# Nanobody mutations at the surface of a DUF3168 domain-containing protein

The target is a DUF3168 domain-containing protein.

Target sequence: MSSLIVEQRDRLAMRLRETLGGMAAVVTDDAQKARPQADRIAVLIEWPDIDYPTWGNDPETTWRVDLIAGTMATQARSLETIGKALDLIAGTDLCVIQARAVTFTLSGVGDLSAYQLTINPSDL

Starting nanobody, numbered sequentially along the chain: QVQLQESGGGLVQAGGSLRLSCAASGNTSGIDFMGWYRQAPGKEREFVAGILRSVTDYADSVKGRFTISRDNAKNTVYLQMNSLKPEDTAVYYCAAFNFDSPEEYWGQGTQVTVSS

Here is the predicted structure of the unmutated complex.
């Protein structure tokens, strides 16, 4: 189980880096390392929800990915940057079910604008 | 710091093959991603193939023709390019990243030219 989930996380991380390129300052599953830069977002891959079916099918995963904007001082540019990132991701075969605007709180930084994607990665 | 050295580029006829190599040197202990990007004249740099730990991925345009592999003992990544097409003509860049870090390391590039 853990090796399958780790492989899915790594495939998701690779897809996000390949899609976003220089727009992403970091792609990580460690919330403390998800620190955006000027004009570069941070991408946080949250650990997935896992559904265990009652009959012999493999577990199903649902991943959440946070696209985290820069500082409050760059808020208008942050929406533009996140919007470009969303457009790029929408052009891929990642199965994005939903994108929800949220506030992401970083220790030592404060509240940052973010979009949380829900991804059903049947192909991961 | 990390230094990347590409080799293996050149001129080849369509349908031919090339094998690119990229050797990483320096402080490589934190590197978990290695891969290849390319930039054709007048176009933006695009992803070609990459390895993150044990997971590989390819751009749709090269799937089935290119194969990436890694020799961890030598800190070297290879790109086997088969069934080459003129649209594969580009400068190929090796890249190395840490998963959790904004630090990016790039090679100087190696030219691949595929003639009709």
């Amino acid at each position: 189980m853990s090796s399958l989930i780790v492989e899915q996380r790594d495939r998701l991380a690779m897809r996000l880096r390949e899609t976003l390129g220089g727009m992403a300052a970091v792609v990580t599953d460690d919330a403390q390392k998800a620190r955006p830069q000027a004009d570069r977002i941070a991408v946080l891959i949250e650990w997935p929800d896992i559904d265990y079916p009652t009959w012999g099918n493999d577990p199903e995963t649902t991943w959440r990915v946070d696209l985290i904007a820069g500082t409050m001082a760059t808020q208008a540019r942050s929406l533009e940057t996140i919007g470009k990132a969303l457009d790029l991701i929408a052009g891929t075969d990642l199965c994005v079910i939903q994108a929800r605007a949220v506030t992401f709180t970083l220790s030592g930084v404060g509240d940052l604008s973010a979009y949380q994607l829900t991804i059903n990665p049947s192909d991961l | 710091q990390v230094q990347l050295q590409e080799s293996g580029g050149g001129l080849v006829q369509a349908g031919g093959s090339l094998r690119l190599s990229c050797a990483a040197s320096g402080n490589t202990s934190g590197i978990d991603f290695m891969g290849w990007y390319r930039q054709a004249p007048g176009k933006e740099r695009e992803f070609v193939a990459g390895i993150l730990r044990s997971v590989t991925d390819y751009a749709d345009s090269v799937k089935g023709r290119f194969t990436i592999s890694r020799d961890n003992a030598k800190n070297t990544v290879y790109l086997q390019m088969n069934s080459l097409k003129p649209e594969d003509t580009a400068v190929y860049y090796c890249a190395a990243f840490n998963f959790d870090s904004p630090e990016e390391y790039w090679g100087q590039g190696t030219q691949v030219t595929v003639s009709s």

All structures and binding outcomes described here are computational predictions, not measurements.

## Trial 1: G50P

The binder's G50, in CDR2, only grazes M14 on a target helix. With G50P, the design ranks far lower than the starting nanobody, which remains the running best. No reliable pose emerges. Proline restricts the backbone and removes an amide hydrogen, which may disturb the base of CDR2.

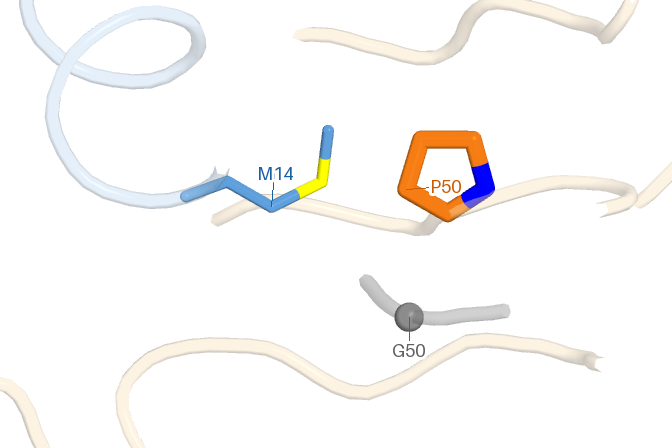
G50P beside target M14, with the old side chain gray, the new one orange and target residues blue, as in all close-ups. Each close-up shows one of several predicted models, with close polar atoms joined by dashes; some don't hold up in repeat predictions, and the text doesn't count them.

## Trial 2: G50N+S101G

G50 again starts from its faint contact with target M14, while S101 in CDR3 makes a backbone hydrogen bond to target R17. G50N+S101G outperforms the starting design in silico by a wide margin and becomes the running best.

N50 lies against M14 and hydrogen-bonds to target E18, so a small amide seems to suit this junction of hydrophobic and acidic surface. G101 keeps the R17 bond and pairs with the backbone of target A25. The binder's F33, N98 and F99 also gain contacts with R17. This trial alone cannot apportion the credit.

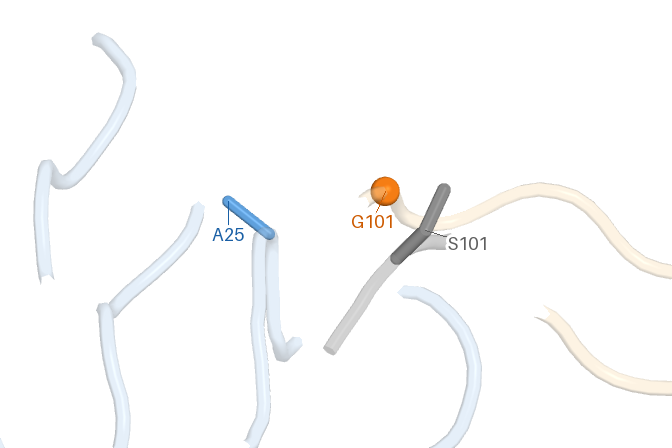
S101G near target A25, with the old binder superimposed on the new pose.

## Trial 3: L52F

L52 in CDR2 rests against D10 and M14 of the target helix. L52F ranks far below the running best. The ring reaches the same residues, but binder V55 loses target E7, and binder F99 loses its R17 packing and its backbone bond to target V27. The extra bulk may shift the nanobody enough to loosen contacts elsewhere.

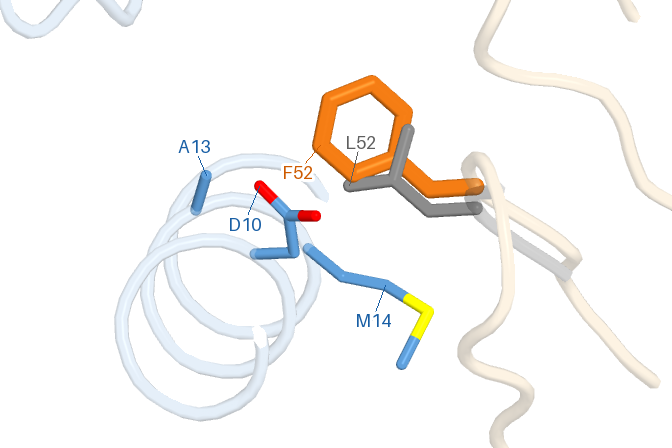
L52F with target D10, A13 and M14.

## Trial 4: F99I+P102W

In CDR3, F99 contacts target A13, R17 and V27 and pairs with the V27 backbone, while P102 sits against target A25 and R40. The double mutant underperforms heavily in silico and has no dependable pose. Losing the aromatic ring or replacing a compact proline with tryptophan could each unseat the loop.

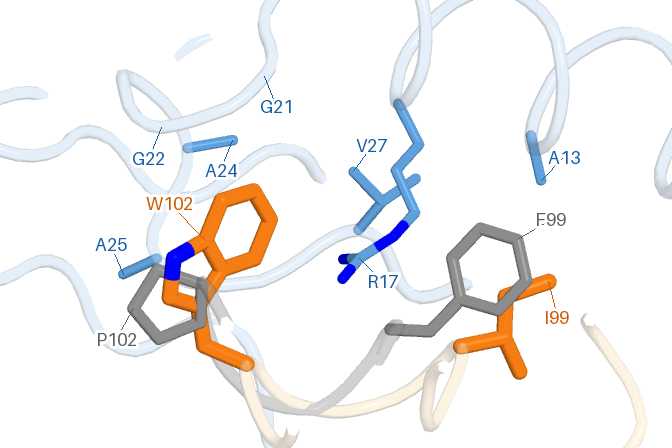
F99I+P102W among target A13, R17, G21, G22, A24, A25 and V27.

## Trial 5: F33I

F33 in CDR1 covers target M14 and R17. Changing it to isoleucine ranks the design much lower. I33 still touches both, so the contacts alone do not explain the drop. A flat ring may fit the methionine and arginine side chains better than a branched aliphatic group does.

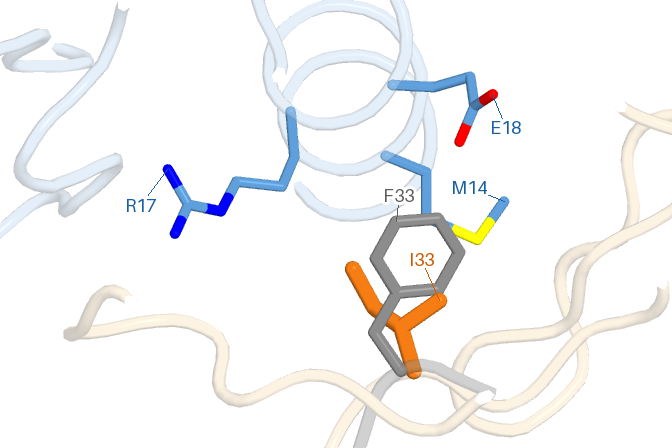
F33I beside target M14, R17 and E18.

## Trial 6: V55H+G101W

V55 in CDR2 nestles among target E7, D10, R11 and M14, and G101 makes backbone bonds to target R17 and A25. Together, the mutations rank far lower than the running best. The complex cannot be modelled with confidence. Both put rings where small residues lie close to the target, so crowding at either site is plausible.

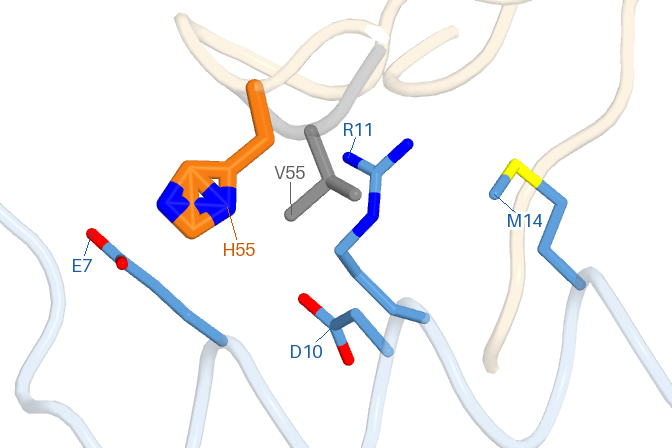
V55H among target E7, D10, R11 and M14.

## Trial 7: F97L

F97 in CDR3 has only a glancing contact with target R17. F97L underperforms the running best in silico by a large margin. Leucine brushes R17 too, but the binder's F99 loses its R17 packing and its hold on target V27. The ring at 97 may matter mainly by supporting the CDR3 conformation.

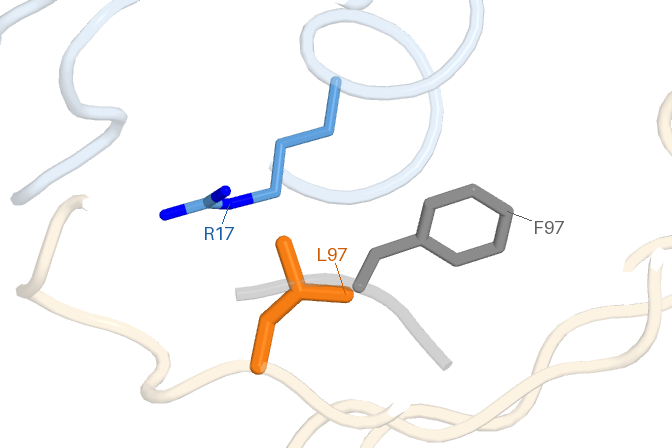
F97L beside target R17.

## Trial 8: D57Y

D57 in CDR2 forms a salt bridge with target R15. The tyrosine variant ranks far lower. Y57 leans on R15 and hydrogen-bonds to it, but the charge pairing is gone, as are the backbone bonds from binder T56 to target R11 and binder F99 to target V27. A short acid appears to suit this arginine better than a large neutral ring.

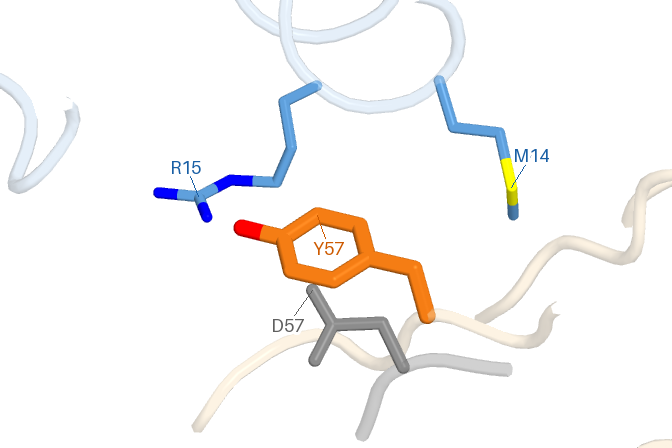
D57Y with target M14 and R15.

## Trial 9: L52Y+S54I

In CDR2, L52 contacts target D10 and M14, and S54 just reaches target E7. This pair ranks lower than the running best, though less severely than L52F. Y52 retains the leucine's partners, and I54 only skims target S2 and E7. The contacts offer no clear cause, although the result is consistent with a preference for leucine over a ring at 52.

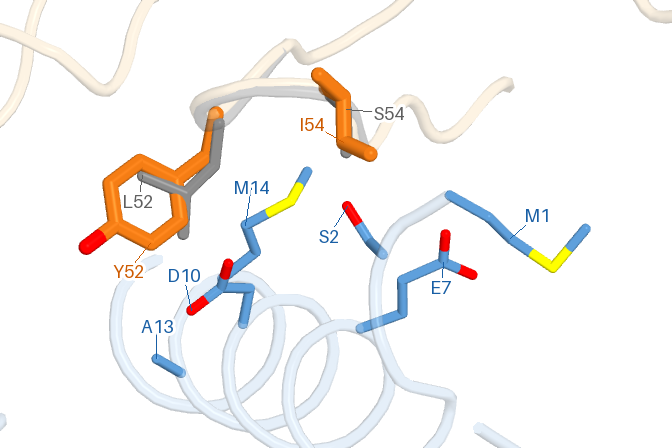
L52Y+S54I near target M1, S2, E7, D10, A13 and M14.

## Trial 10: F33L+V55P

The binder's F33 lies over target M14 and R17, and its V55 meets target E7, D10, R11 and M14. In silico, F33L+V55P underperforms badly. No trustworthy pose is found. Leucine removes the ring, as isoleucine did, and proline may distort CDR2, but their effects cannot be separated.

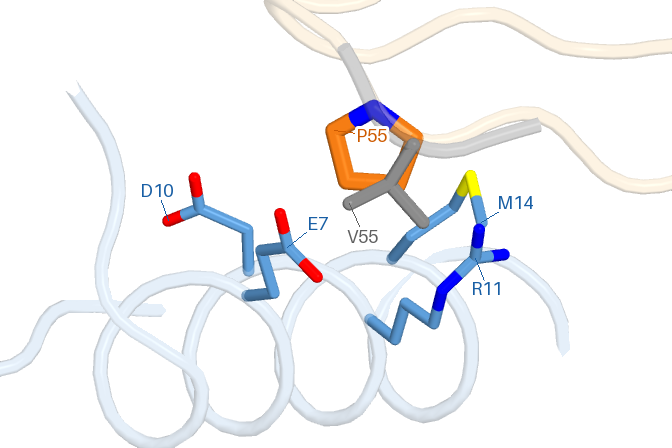
V55P with target E7, D10, R11 and M14.

## Trial 11: P102R

P102 in CDR3 sits against the target loop residues A25 and R40. Arginine here ranks far below the running best. R102 hydrogen-bonds to the backbone of target K33 instead, while binder N98 and F99 lose contacts with R17, and F99 loses its backbone bond to target V27. Proline probably holds the loop in a useful shape, and a positive charge may be unwelcome near R40 and K33.

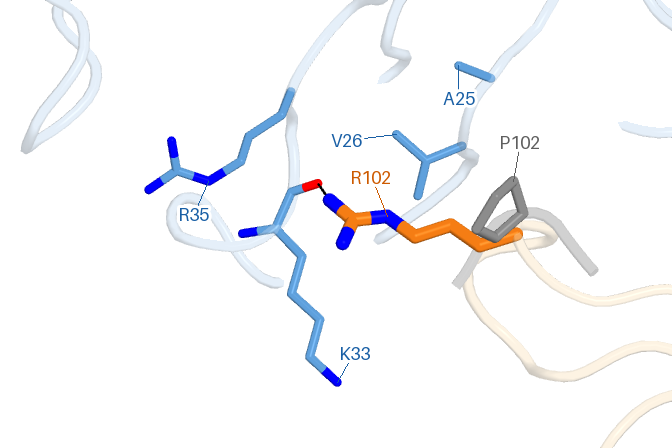
P102R near target A25, V26, K33 and R35, with the old binder superimposed on the new pose.

## Trial 12: F33P+R53V

F33 contacts target M14 and R17, while R53 in CDR2 forms a salt bridge with target D10, close to the like-charged target R9. The combined change ranks much lower and yields no credible pose. Any relief from repulsion by R9 is presumably outweighed by losing the ring, the salt bridge or both.

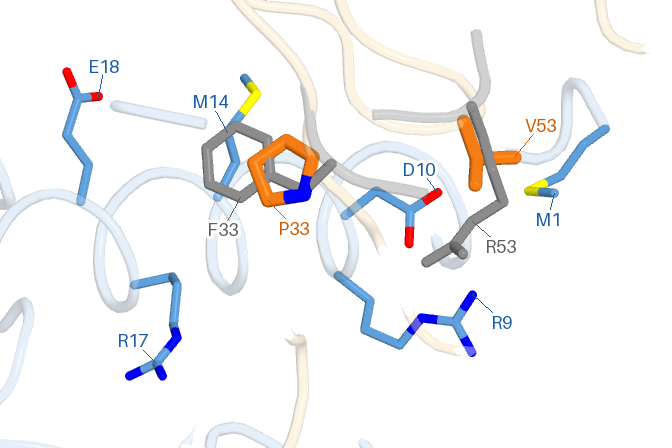
F33P+R53V, with the variant superimposed on the earlier design's pose, near target M1, R9, D10, M14, R17 and E18.

## Trial 13: V55W+P102I

The binder's V55 fits among target E7, D10, R11 and M14, and its P102 meets target A25 and R40. This variant greatly underperforms the running best in silico. Its placement on the target is uncertain. Tryptophan may be too large for the valine's niche, and isoleucine may relax CDR3, with either sufficient to explain the result.

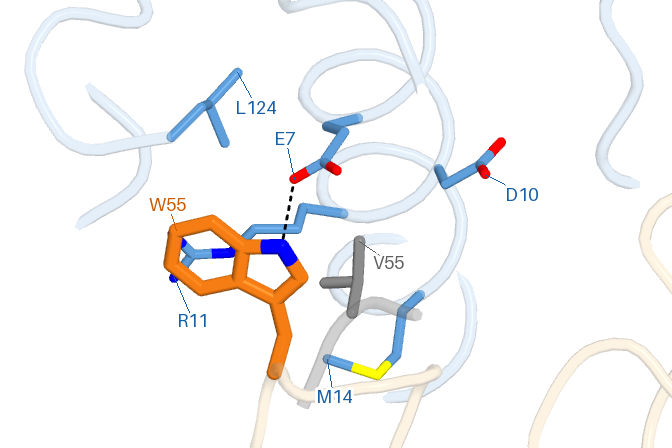
V55W with target E7, D10, R11, M14 and L124.

## Trial 14: F33Y+F99Y

The binder's F33 contacts target M14 and R17, and its F99 contacts target A13, R17 and V27. Adding a hydroxyl to each ring ranks the design far lower.

Y33 keeps its partners, but Y99 makes only a backbone hydrogen bond to R17. Further along CDR3, G101 loses target A25 and P102 loses target R40. These changes suggest that the hydroxyl at 99 is poorly accommodated, although Y33 may also contribute.

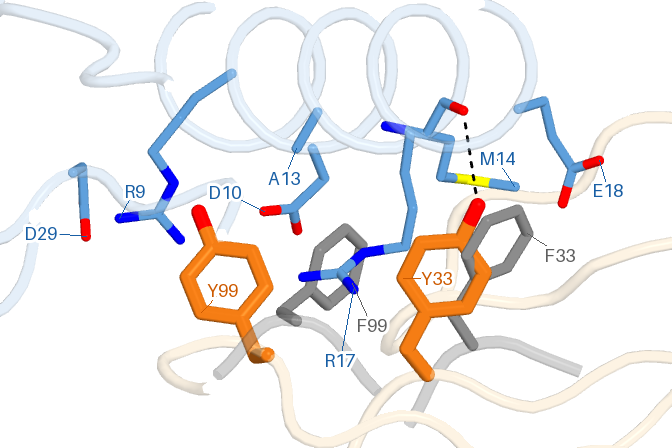
F33Y+F99Y among target R9, D10, A13, M14, R17, E18 and D29.

## Trial 15: F99Q+E104K

F99 spans target A13, R17 and V27, whereas E104, also in CDR3, is only marginally in contact with target G21 and G22. A much lower rank follows from F99Q+E104K. Q99 merely brushes R17, K104 has no persistent partner, and binder G101 loses its backbone bonds to the target. Loss of the hydrophobic ring is a likely cause, but the charge reversal is not tested separately.

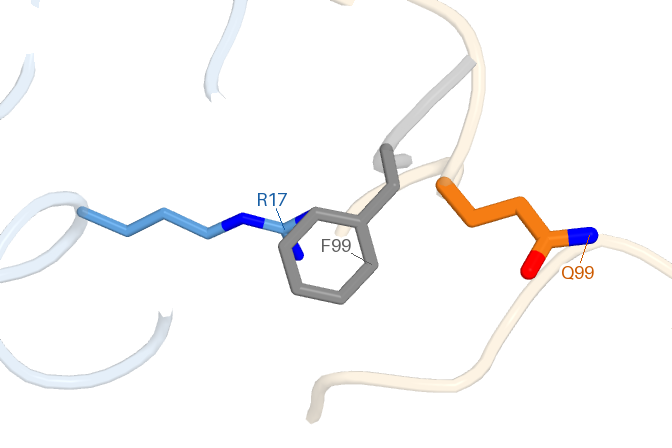
F99Q beside target R17, with the old binder superimposed on the new pose.

## Trial 16: G101S

G101 makes backbone bonds to target R17 and A25, and G101S restores the starting residue. The design ranks higher and becomes the running best. S101 keeps both bonds, so the contacts do not explain the gain; serine may simply make the loop less flexible.

This variant differs from the start only by G50N, which identifies that mutation as the source of the gain in trial 2.

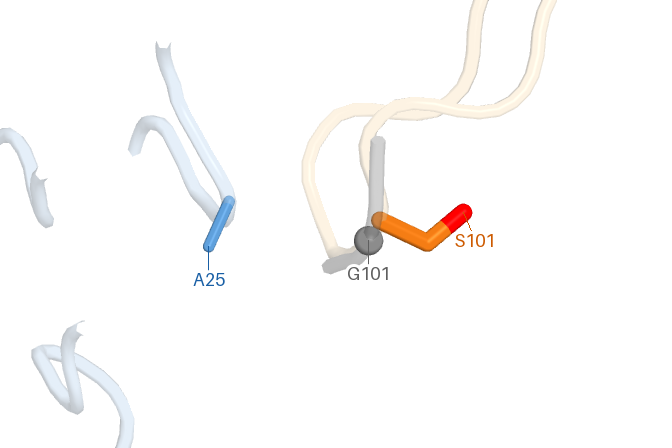
G101S beside target A25.

## Trial 17: G30S

G30 in CDR1 has no lasting contact with the target. G30S outperforms the running best in silico and is carried forward. S30 also stays clear of the target, but binder F33 gains contact with target E18, D57 with target R11 and F97 with target R17, while N98 loses its backbone bond to R17. The benefit is probably indirect, perhaps through a steadier CDR1.

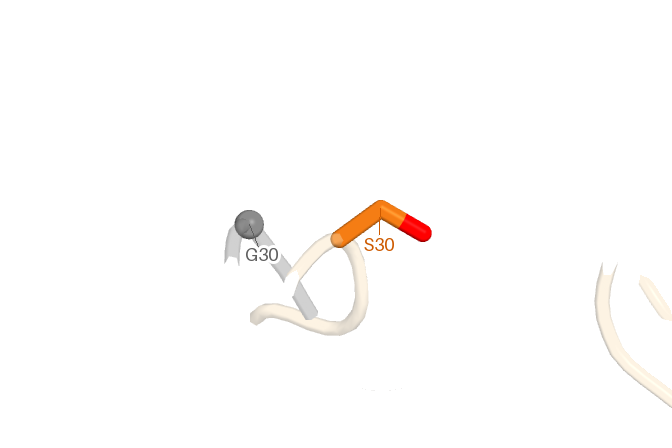
G30S, with no target residue close enough to be drawn.

## The final design and what the target favors

The best design overall carries G30S+G50N. It ranks far higher than the start, and its interface is predicted with confidence.

Final sequence: QVQLQESGGGLVQAGGSLRLSCAASGNTSSIDFMGWYRQAPGKEREFVANILRSVTDYADSVKGRFTISRDNAKNTVYLQMNSLKPEDTAVYYCAAFNFDSPEEYWGQGTQVTVSS

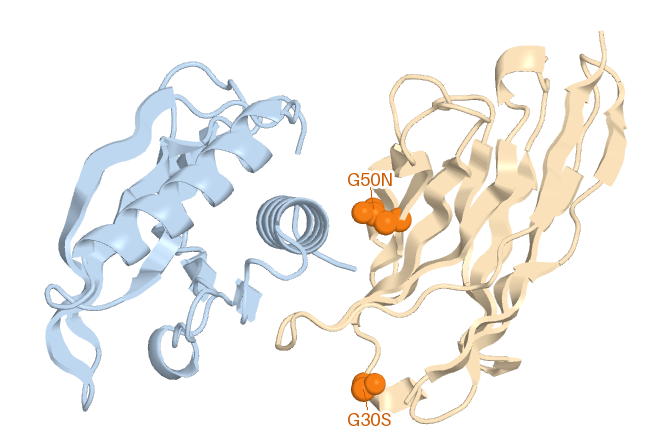
The final complex, with the target pale blue, the binder pale orange and the side chains that differ from the start as orange spheres.

The predictions favor a binder that covers the target helix from E7 to E18, centered on M14 and R17. Phenylalanine is preferred at binder positions 33 and 97, and apparently at 99, which bridges the helix and the strand residue V27. Compact hydrophobic residues at 52 and 55 complete the packing. A small amide at 50 gives the largest predicted gain, contacting M14 and hydrogen-bonding to E18, which also accepts a bond from framework Y37.

Around this core, the modelled salt bridges pair binder R53 with target D10, D57 with R15, and D100 with K33. Serine at 30 and 101 and proline at 102 are favored, probably for loop shape.

The predictions argue against proline at 50, rings at 52, tyrosine at 57, arginine at 102, and aliphatic replacements for F33 or F97. Replacing V55 or F99 also looks unfavorable, although those positions are changed only alongside others.